Antibody variants against a TfoX C-terminal domain-containing protein

A negatively charged aspartate projects from a helix of the target, a TfoX C-terminal domain-containing protein from Alphaproteobacteria, in a site that also presents a tryptophan and several arginines. The binder is an antibody Fv. Every structure here, and every gain, loss or lack of effect, is computed rather than measured.

Target sequence: MSDLETLPNIGKVLARRLQTAGIGSSAELRRLGDAAAFRRLRAVLPDDACVSTRLALAGAVRGVRWHDLDPALRQKLAAEAKAPS

Starting design: VH: QVQLQQSGPRLVRPSQTLSLTCAISGDSISSSTASWSWIRQSPSRGLEWLGRTWRKDSWYNDYAVSVKSRITVNPDTSRNQFTLQLNSVTPEDTALYYCARTGGGGPYGSNTLFDYWGQGTLVTVSS VL: QSALTQPASVSGSPGQSITISCTGTSSDIGGYWGVNWYQQHPDKAPKVLLYEDSQRPSGVSSRFSGSKSGNTASLTISGLQAEDQADYHCSSLTIDFLTVFGGGTKLTVL

A model of the two together, with the target as the first chain:
């Protein structure tokens, strides 16, 4: 069992997506950072999963549940994940 | 307009494989902005999402934990359709099965919205 | 064991308003992401009624409205009509970001 699922917001589905993208541990995810991890995943995610995945990764790297992220940060990251400008 | 037409047998014996097909018109199964799901409905469990497939650089799947060991959802691009296979069925798999589309873009990232549904296929698992 | 709890049934008289609740088991479920609502008449597939808590698709009557407070979403039907007699389902995401549905609510119009 990977230690990715020990992070907040990361269950079996997201852990598998990360592993397939070459991110196999919490240490690797923290080293890479949430923005870079998301860029790897975005190319393969269904469009309806982009916002949720972006926020999950931001929370995981920061050690918080995604609904406890700073509201301004949550809004900014959600908007960036929804729309190419 | 998008339409989803289901087909497949309505009676399956325990331990066999349940197989259903969903044919798509008015959209492409290879649309990079859509995903294609199977959902079932029973009196005891209500609506239950089972799994999906979608196309990006290749084909990808997500499956519900409850059925992950037994389910396969496959696209068929030449026929513009996708299939459900559920192995090793028991009477608890008796349900009304639907296929459904999630439309892409915009705010759907946190909240899968099933905007088009097939007509439903009642599958009975019985000996 | 749905992670979203709905009352099994509700009833109302023509012209009245009723409310159907959809409550998550934790603030993760239904708390941040929108709750979708589907209407299902007998022998028919569900159809979208509301999305993202309160957004109404083209063609859905303004008698249907939605709100969310905490981890409870509410569907309100005002000016109740006989054709509103149907099953109503909410949906959102689990902690694993997988789709979950509520158990469904049967609305009877008396």
């Amino acid at each position: 069992m990977s230690d990715l699922e020990t992070l907040p917001n990361i269950g079996k589905v997201l852990a598998r997506r990360l592993q397939t993208a070459g991110i196999g541990s919490s240490a690797e995810l923290r080293r890479l950072g949430d923005a870079a991890a998301f860029r790897r995943l975005r190319a393969v995610l269904p469009d309806d999963a982009c916002v949720s995945t972006r926020l999950a990764l931001a929370g995981a790297v920061r050690g918080v549940r995604w609904h406890d992220l700073d509201p301004a940060l949550r809004q900014k990251l959600a908007a960036e994940a929804k729309a190419p400008s | 307009q998008v339409q989803l037409q289901q087909s497949g047998p309505r009676l399956v014996r325990p331990s066999q494989t349940l197989s259903l097909t969903c044919a798509i018109s008015g959209d492409s199964i290879s649309s990079s902005t859509a995903s294609w799901s199977w959902i079932r409905q029973s009196p005891s469990r209500g609506l239950e999402w089972l799994g999906r497939t979608w196309r990006k650089d290749s084909w990808y799947n997500d499956y519900a934990v409850s059925v992950k060991s037994r389910i396969t959802v496959n696209p068929d691009t030449s026929r513009n359709q996708f299939t459900l296979q559920l192995n090793s069925v028991t009477p608890e798999d008796t349900a009304l099965y639907y296929c459904a589309r999630t439309g892409g873009g915009g705010p759907y990232g946190s909240n899968t919205l099933f905007d088009y549904w097939g007509q439903g296929t009642l599958v009975t698992v019985s000996s | 064991q749905s992670a979203l709890t709905q009352p099994a049934s509700v009833s109302g008289s023509p012209g009245q308003s009723i409310t159907i609740s959809c409550t998550g088991t934790s603030s993760d479920i239904g708390g941040y992401w929108g709750v979708n609502w589907y209407q299902q008449h007998p022998d028919k597939a569900p159809k979208v009624l509301l999305y993202e808590d309160s957004q109404r698709p083209s063609g859905v009557s303004s008698r249907f409205s939605g709100s969310k407070s905490g981890n409870t979403a509410s569907l309100t039907i005002s000016g109740l009509q006989a054709e509103d007699q149907a099953d109503y389902h909410c949906s959102s995401l689990t902690i694993d970001f997988l789709t979950v549905f509520g158990g469904g609510t049967k609305l009877t119009v008396l």

The prefixes H: and L: mark the antibody's heavy and light chains, and residues without a prefix belong to the target. Numbering is sequential along each chain.

L:Tyr32, in CDR-L1, rests against Trp66 and His67. What is your best estimate: does L:p.Tyr32Gly strengthen, weaken or preserve binding?

Prediction: Weakens, by this estimate. The variant cannot be placed reliably on the target, perhaps because glycine has no side chain to reach it and also loosens the loop. The starting design stays.

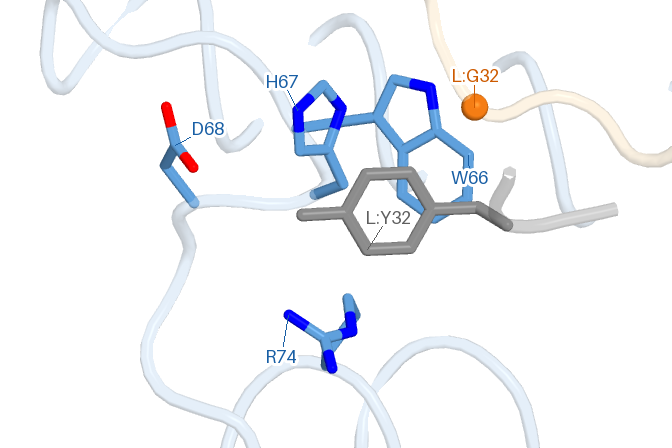
L:p.Tyr32Gly is shown with the old side chain in gray, the new residue in orange, and target residues Trp66, His67, Asp68 and Arg74 in blue. Each close-up shows one of several predicted models, with close polar atoms joined by dashes; a bond that most other predictions lack is treated as absent in the text.

H:Gly106, in CDR-H3, has no steady contact with the target. Does H:p.Gly106Tyr help or hurt?

Prediction: Hurts badly. No dependable binding arrangement emerges, and the contacts do not explain why. The loop may need glycine's small size or backbone freedom.

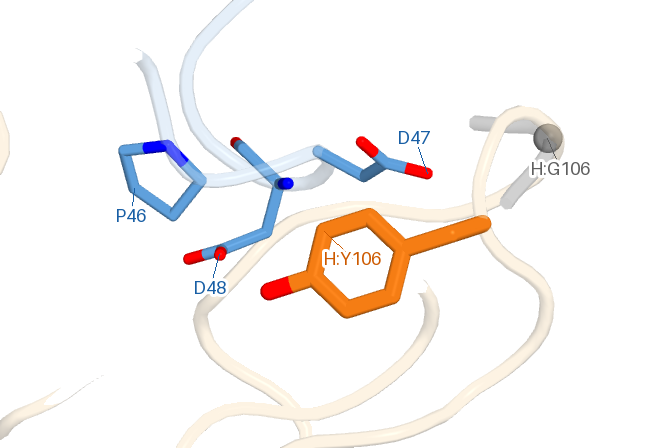
H:p.Gly106Tyr is laid onto the earlier design's pose, with Pro46, Asp47 and Asp48.

H:Tyr108, also in CDR-H3, makes no lasting target contact. Which label fits H:p.Tyr108Arg: beneficial, detrimental or neutral?

Prediction: Strongly detrimental. The antibody's position becomes uncertain. With no direct contact to lose, one possibility is that the ring supports the loop's shape in a way a flexible, charged side chain cannot.

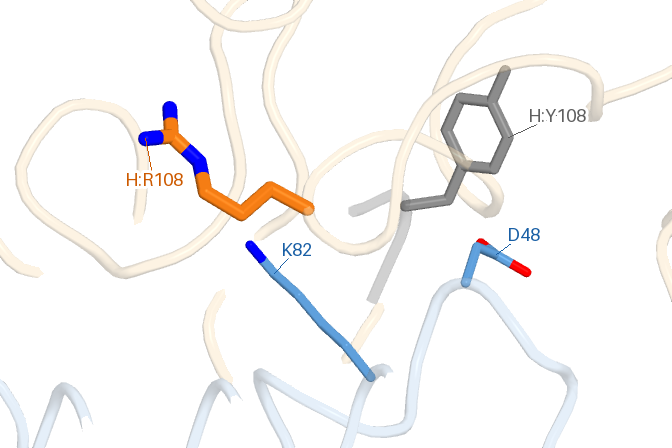
H:p.Tyr108Arg is overlaid on the earlier design's pose, with Asp48 and Lys82.

H:Tyr60, in CDR-H2, lies against Val44. Does the H:p.Tyr60Met variant lose affinity for the target?

Prediction: Yes, much of the predicted affinity is lost, and the model of the complex is unreliable. Methionine is hydrophobic, but it probably cannot replace the broad, rigid face that a ring offers the valine.

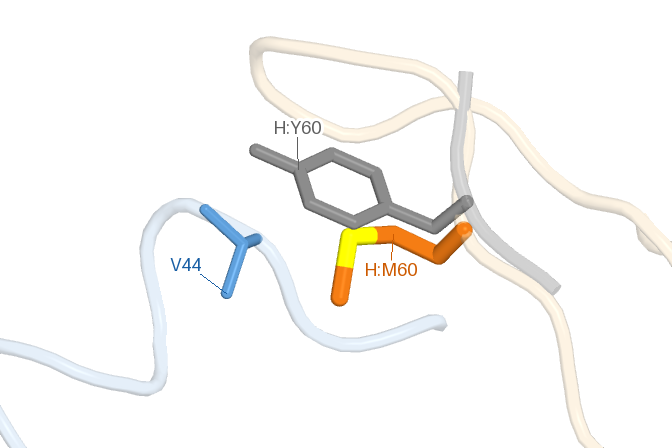
H:p.Tyr60Met is placed on the earlier design's pose beside Val44.

L:p.Tyr32His puts a smaller, more polar ring where L:Tyr32 meets Trp66 and His67. True or false: compared with the best design so far, still the starting one, binding changes very little?

Prediction: False; computed binding deteriorates, and the variant has no well-defined placement. Histidine may neither reproduce the tyrosine's packing nor supply a strong interaction in its place.

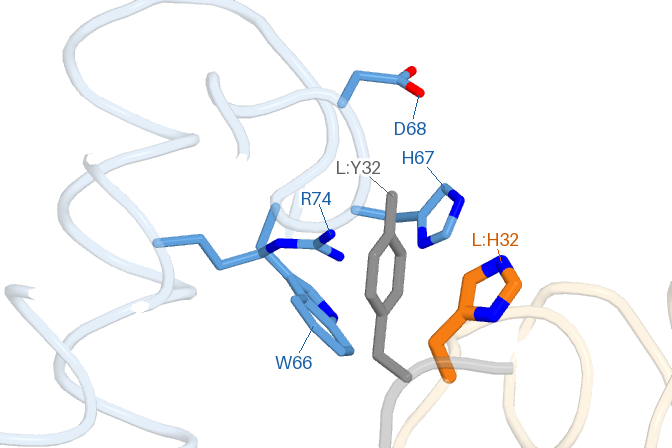
L:p.Tyr32His appears with Trp66, His67, Asp68 and Arg74.

L:Phe97, in CDR-L3, presses against Ser52 and Ala56. In your view, is L:p.Phe97Ser a gain or a loss for binding?

Prediction: Seemingly a large gain. L:Ser97 hydrogen-bonds to Ser52 and sits against Ala49, while neighbouring L:Asp96 gains hydrogen bonds to the backbone of Gly11 and Leu14. A small polar residue probably lets the loop settle where the bulky ring holds it off. This mutation is carried forward.

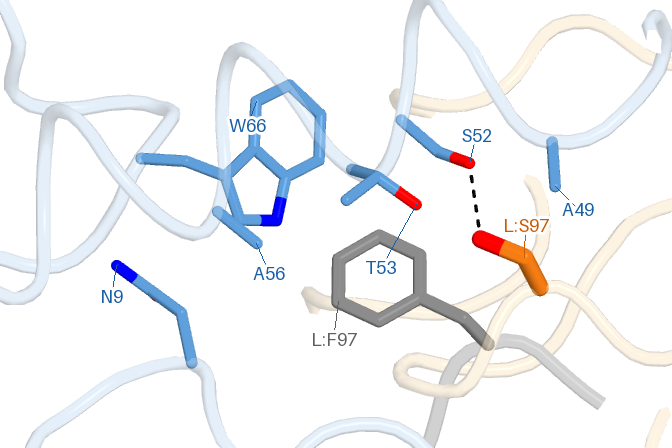
L:p.Phe97Ser is shown with nearby target residues, including Ala49, Ser52 and Ala56.

H:Trp54, in CDR-H2, hydrogen-bonds to the Val44 backbone and covers Leu45 and Pro46. Would you estimate that H:p.Trp54Val strengthens, weakens or preserves binding?

Prediction: Weakens it greatly, by this estimate. No trustworthy complex results. Valine has neither a broad ring nor a side-chain hydrogen-bond donor, so it likely fills neither of the tryptophan's roles.

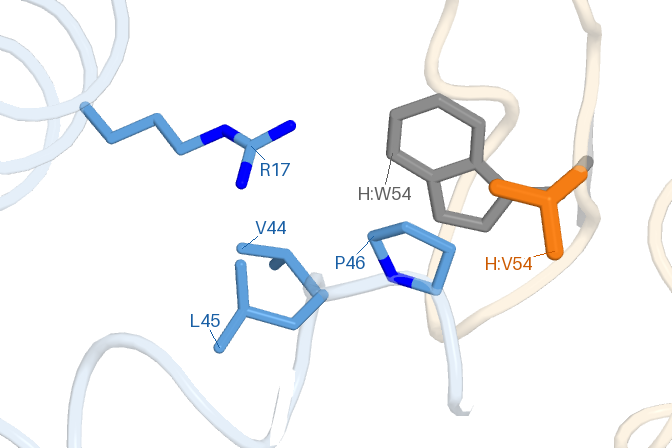
H:p.Trp54Val is laid onto the earlier design's pose, with Arg17, Val44, Leu45 and Pro46.

L:Thr99, in CDR-L3, has no consistent contact with the target. Does L:p.Thr99Tyr help or hurt?

Prediction: Helps a great deal. L:Tyr99 lies against Asp48 and hydrogen-bonds to it, and L:Tyr32 picks up contacts with Val51 and Ala78. The longer side chain apparently carries a hydroxyl across a gap that threonine cannot span. The mutation joins L:p.Phe97Ser in the best design so far.

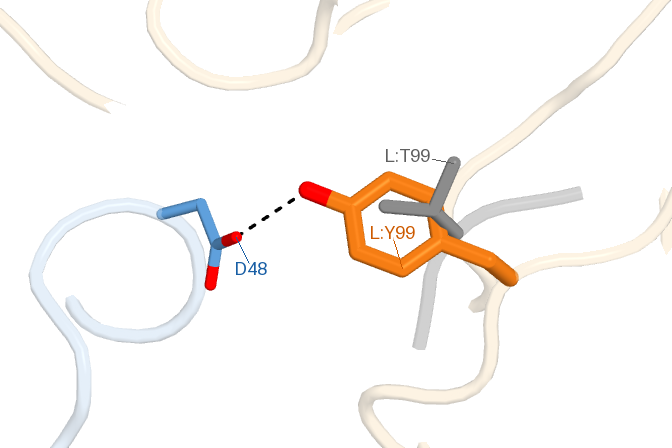
L:p.Thr99Tyr is shown beside Asp48.

L:Gly31, in CDR-L1, only grazes Trp66. Is L:p.Gly31Phe beneficial, detrimental or neutral?

Prediction: Highly detrimental. The new ring does lie against Trp66, but L:Tyr32 loses its hydrogen bond to Lys82 and L:Ile95 parts from Asn9. Making room for phenylalanine may shift the light-chain loops at a cost greater than the added packing repays.

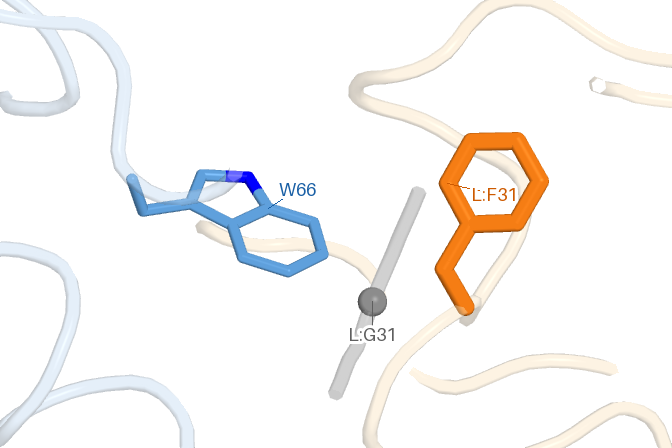
L:p.Gly31Phe is shown near Trp66, with the old binder laid onto the new pose.

H:Lys56, in CDR-H2, touches Val44 and forms a salt bridge with Asp47. Does the H:p.Lys56Arg variant lose affinity?

Prediction: Yes, modelled affinity falls sharply. Arginine keeps those interactions, reaches Ala43 and hydrogen-bonds to the Leu45 backbone, so the local contacts do not explain the result. Elsewhere, L:Tyr32 trades its Val51 contact and Lys82 hydrogen bond for contacts with Arg74 and Gln75, which may signal an unfavorable shift of the whole antibody.

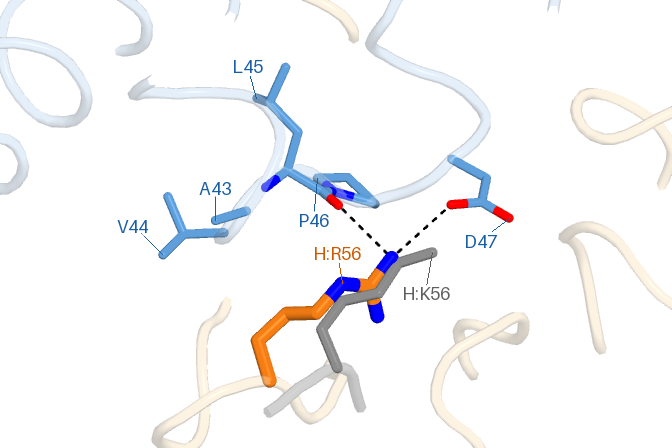
H:p.Lys56Arg appears with the target stretch from Ala43 to Asp47.

L:Tyr99 leans on Asp48 and hydrogen-bonds to it. True or false: compared with the best design so far, L:p.Tyr99Arg changes binding very little?

Prediction: False; expected binding deteriorates severely. Arginine forms a salt bridge with Asp48, but the packing there disappears and L:Tyr32 loses hold of Lys82. The shape of a hydroxyl-bearing ring seems to matter more here than an opposite charge, and the tyrosine stays.

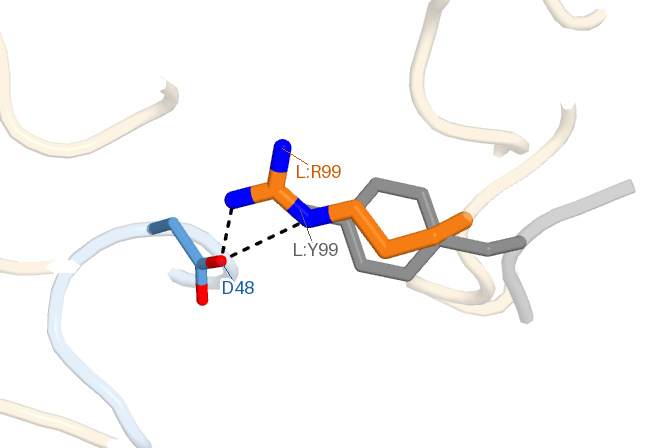
L:p.Tyr99Arg is shown beside Asp48.

L:Ile95, in CDR-L3, nestles among Asn9, Ser52, Ala56 and Trp66. Would you call L:p.Ile95Glu a gain or a loss for binding?

Prediction: Seemingly a loss. Glutamate forms a salt bridge with Arg65 and both touches and hydrogen-bonds to Trp66, but it gives up Asn9, Ser52 and Ala56. The polar bonds probably do not repay the lost packing and the cost of stripping water from a charge.

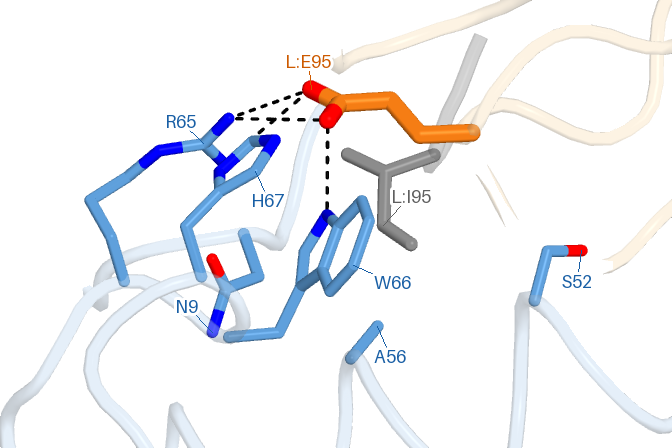
L:p.Ile95Glu appears with Asn9, Ser52, Ala56, Arg65, Trp66 and His67.

In the best design so far, L:Tyr32 contacts Val51, Leu55, Trp66, Ala78 and Lys82, and hydrogen-bonds to that lysine. By your estimate, does L:p.Tyr32Glu strengthen, weaken or preserve binding?

Prediction: Strengthens, by this estimate. L:Glu32 sits against Arg74 and Ala78 and forms a salt bridge with the arginine, while H:Ser35 and H:Thr102 gain hydrogen bonds to Asp48. Charge pairing plausibly compensates for the missing ring as glycine and histidine cannot, although those variants are built on the starting design. This mutation is carried forward.

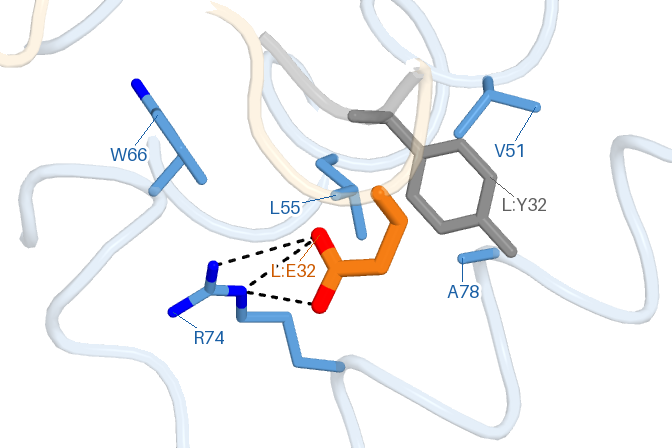
L:p.Tyr32Glu is shown with Val51, Leu55, Trp66, Arg74 and Ala78, the old binder laid onto the new pose.

H:Arg52, in CDR-H2, rests on Pro46 and forms a salt bridge with Asp48, with the similarly charged Arg17 close by. Does H:p.Arg52Tyr help or hurt?

Prediction: Hurts greatly, leaving the antibody without a reliable placement. Losing the charge partner of Asp48 probably outweighs any relief from repulsion by Arg17.

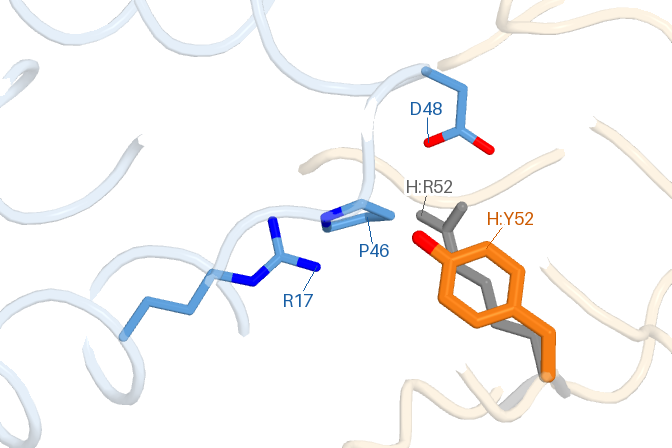
H:p.Arg52Tyr is overlaid on the earlier design's pose, with Arg17, Pro46 and Asp48.

L:Trp33, in CDR-L1, covers Val51, Ser52, Leu55 and Trp66. Which label suits L:p.Trp33Phe: beneficial, detrimental or neutral?

Prediction: Detrimental, by a wide margin. Phenylalanine touches the same residues, but L:Ser26 loses its hydrogen bonds to Trp66 and His67. The larger tryptophan may fill this mostly hydrophobic patch more completely and keep the rest of the loop aligned.

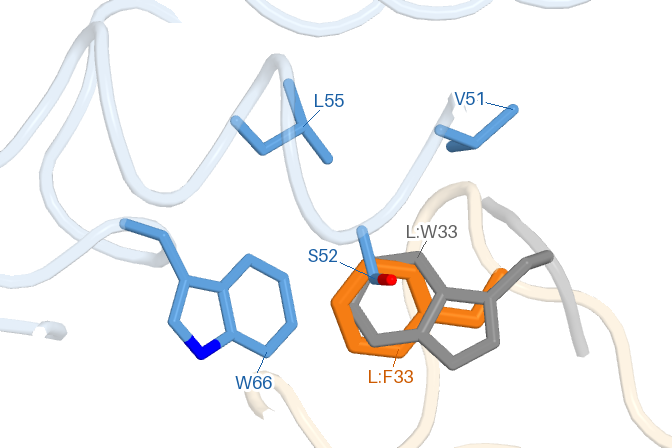
L:p.Trp33Phe appears with Val51, Ser52, Leu55 and Trp66.

H:Thr102, in CDR-H3, hydrogen-bonds to Asp48. Does the H:p.Thr102Tyr variant lose affinity for the target?

Prediction: Yes, computed affinity drops steeply, and the arrangement of the complex is uncertain. Tyrosine also has a hydroxyl, but where threonine already reaches Asp48, a long ring probably overshoots and crowds its neighbours.

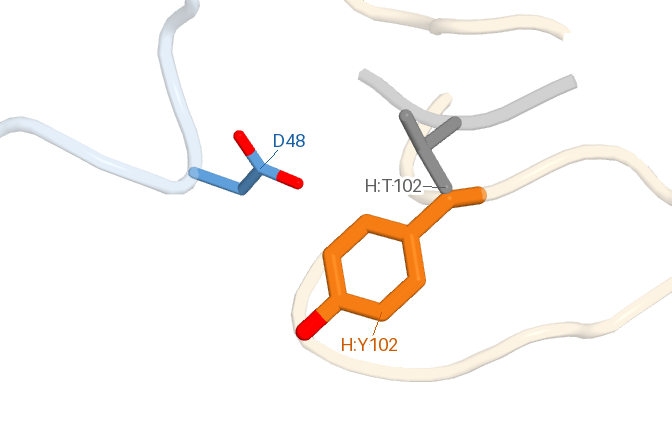
H:p.Thr102Tyr is shown with Asp48.

H:p.Trp54Met puts a flexible hydrophobic chain where H:Trp54 bonds to the Val44 backbone and lies over Leu45 and Pro46. True or false: compared with the best design so far, binding changes very little?

Prediction: False; modelled binding deteriorates drastically, with no dependable fit to the target. As with valine, hydrophobicity alone appears unable to replace a flat ring bearing a hydrogen-bond donor.

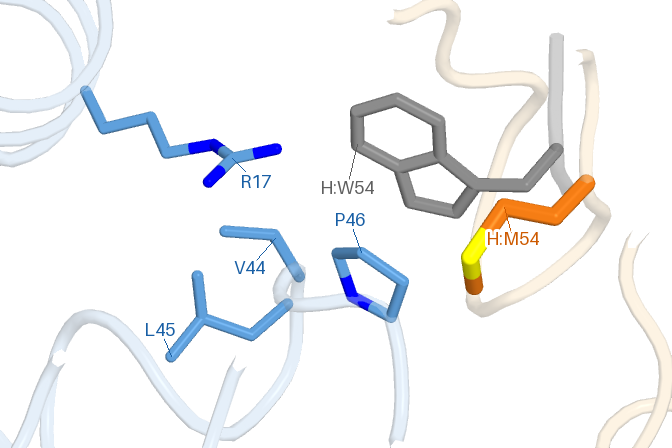
H:p.Trp54Met appears with Arg17, Val44, Leu45 and Pro46.

H:p.Trp54Tyr offers a different aromatic side chain to the same Val44, Leu45 and Pro46. In your view, is it a gain or a loss for binding?

Prediction: Seemingly a loss. Tyrosine keeps the Pro46 contact and hydrogen-bonds to Arg17, but no longer engages Leu45 or the Val44 backbone. Its ring probably preserves part of the tryptophan's role, which would explain a milder setback than with valine or methionine.

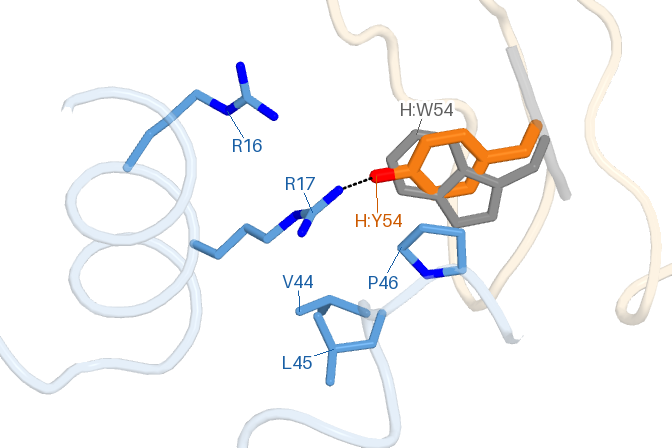
H:p.Trp54Tyr is shown with Arg16, Arg17, Val44, Leu45 and Pro46.

The best design overall combines L:p.Phe97Ser, L:p.Thr99Tyr and L:p.Tyr32Glu with an unchanged heavy chain. It ranks far above the starting design, and its interface is predicted with confidence.

Final design: VH: QVQLQQSGPRLVRPSQTLSLTCAISGDSISSSTASWSWIRQSPSRGLEWLGRTWRKDSWYNDYAVSVKSRITVNPDTSRNQFTLQLNSVTPEDTALYYCARTGGGGPYGSNTLFDYWGQGTLVTVSS VL: QSALTQPASVSGSPGQSITISCTGTSSDIGGEWGVNWYQQHPDKAPKVLLYEDSQRPSGVSSRFSGSKSGNTASLTISGLQAEDQADYHCSSLTIDSLYVFGGGTKLTVL

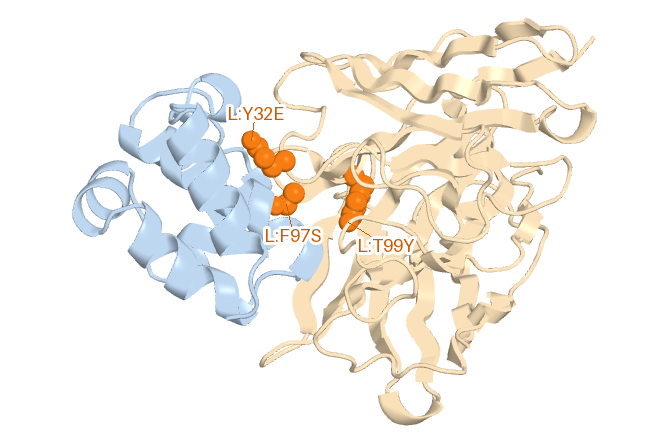
The whole final complex shows the target in pale blue, the binder in pale orange, and the side chains that differ from the start as orange spheres.

What does this target want from a binder? The predictions favor surrounding Asp48 with partners of suitable reach: a positive charge at H:Arg52, short hydroxyl-bearing side chains at H:Ser35 and H:Thr102, and a hydroxyl-bearing ring at L:Tyr99. They also favor large aromatics on the flanking hydrophobic patches, with H:Trp54 and H:Tyr60 along Val44 to Pro46, and L:Trp33 over Val51, Leu55 and Trp66.

Around that core, the modelled interface does best with H:Lys56 paired to Asp47, an acidic L:Glu32 paired to Arg74, and a hydrophobic L:Ile95. A small polar residue suits L:Ser97, whose hydrogen bond goes to Arg17 in the final design, while L:Asp96 beside it holds the backbone from Gly11 to Leu14.

The predictions argue against shrinking the interface tryptophans, removing the rings of H:Tyr60 or H:Tyr108, and putting bulky rings at L:Gly31, H:Thr102 or H:Gly106. They also caution against judging a mutation by its new contacts alone: a new salt bridge accompanies a computed gain at L:Glu32, but computed losses at L:Glu95 and L:Arg99.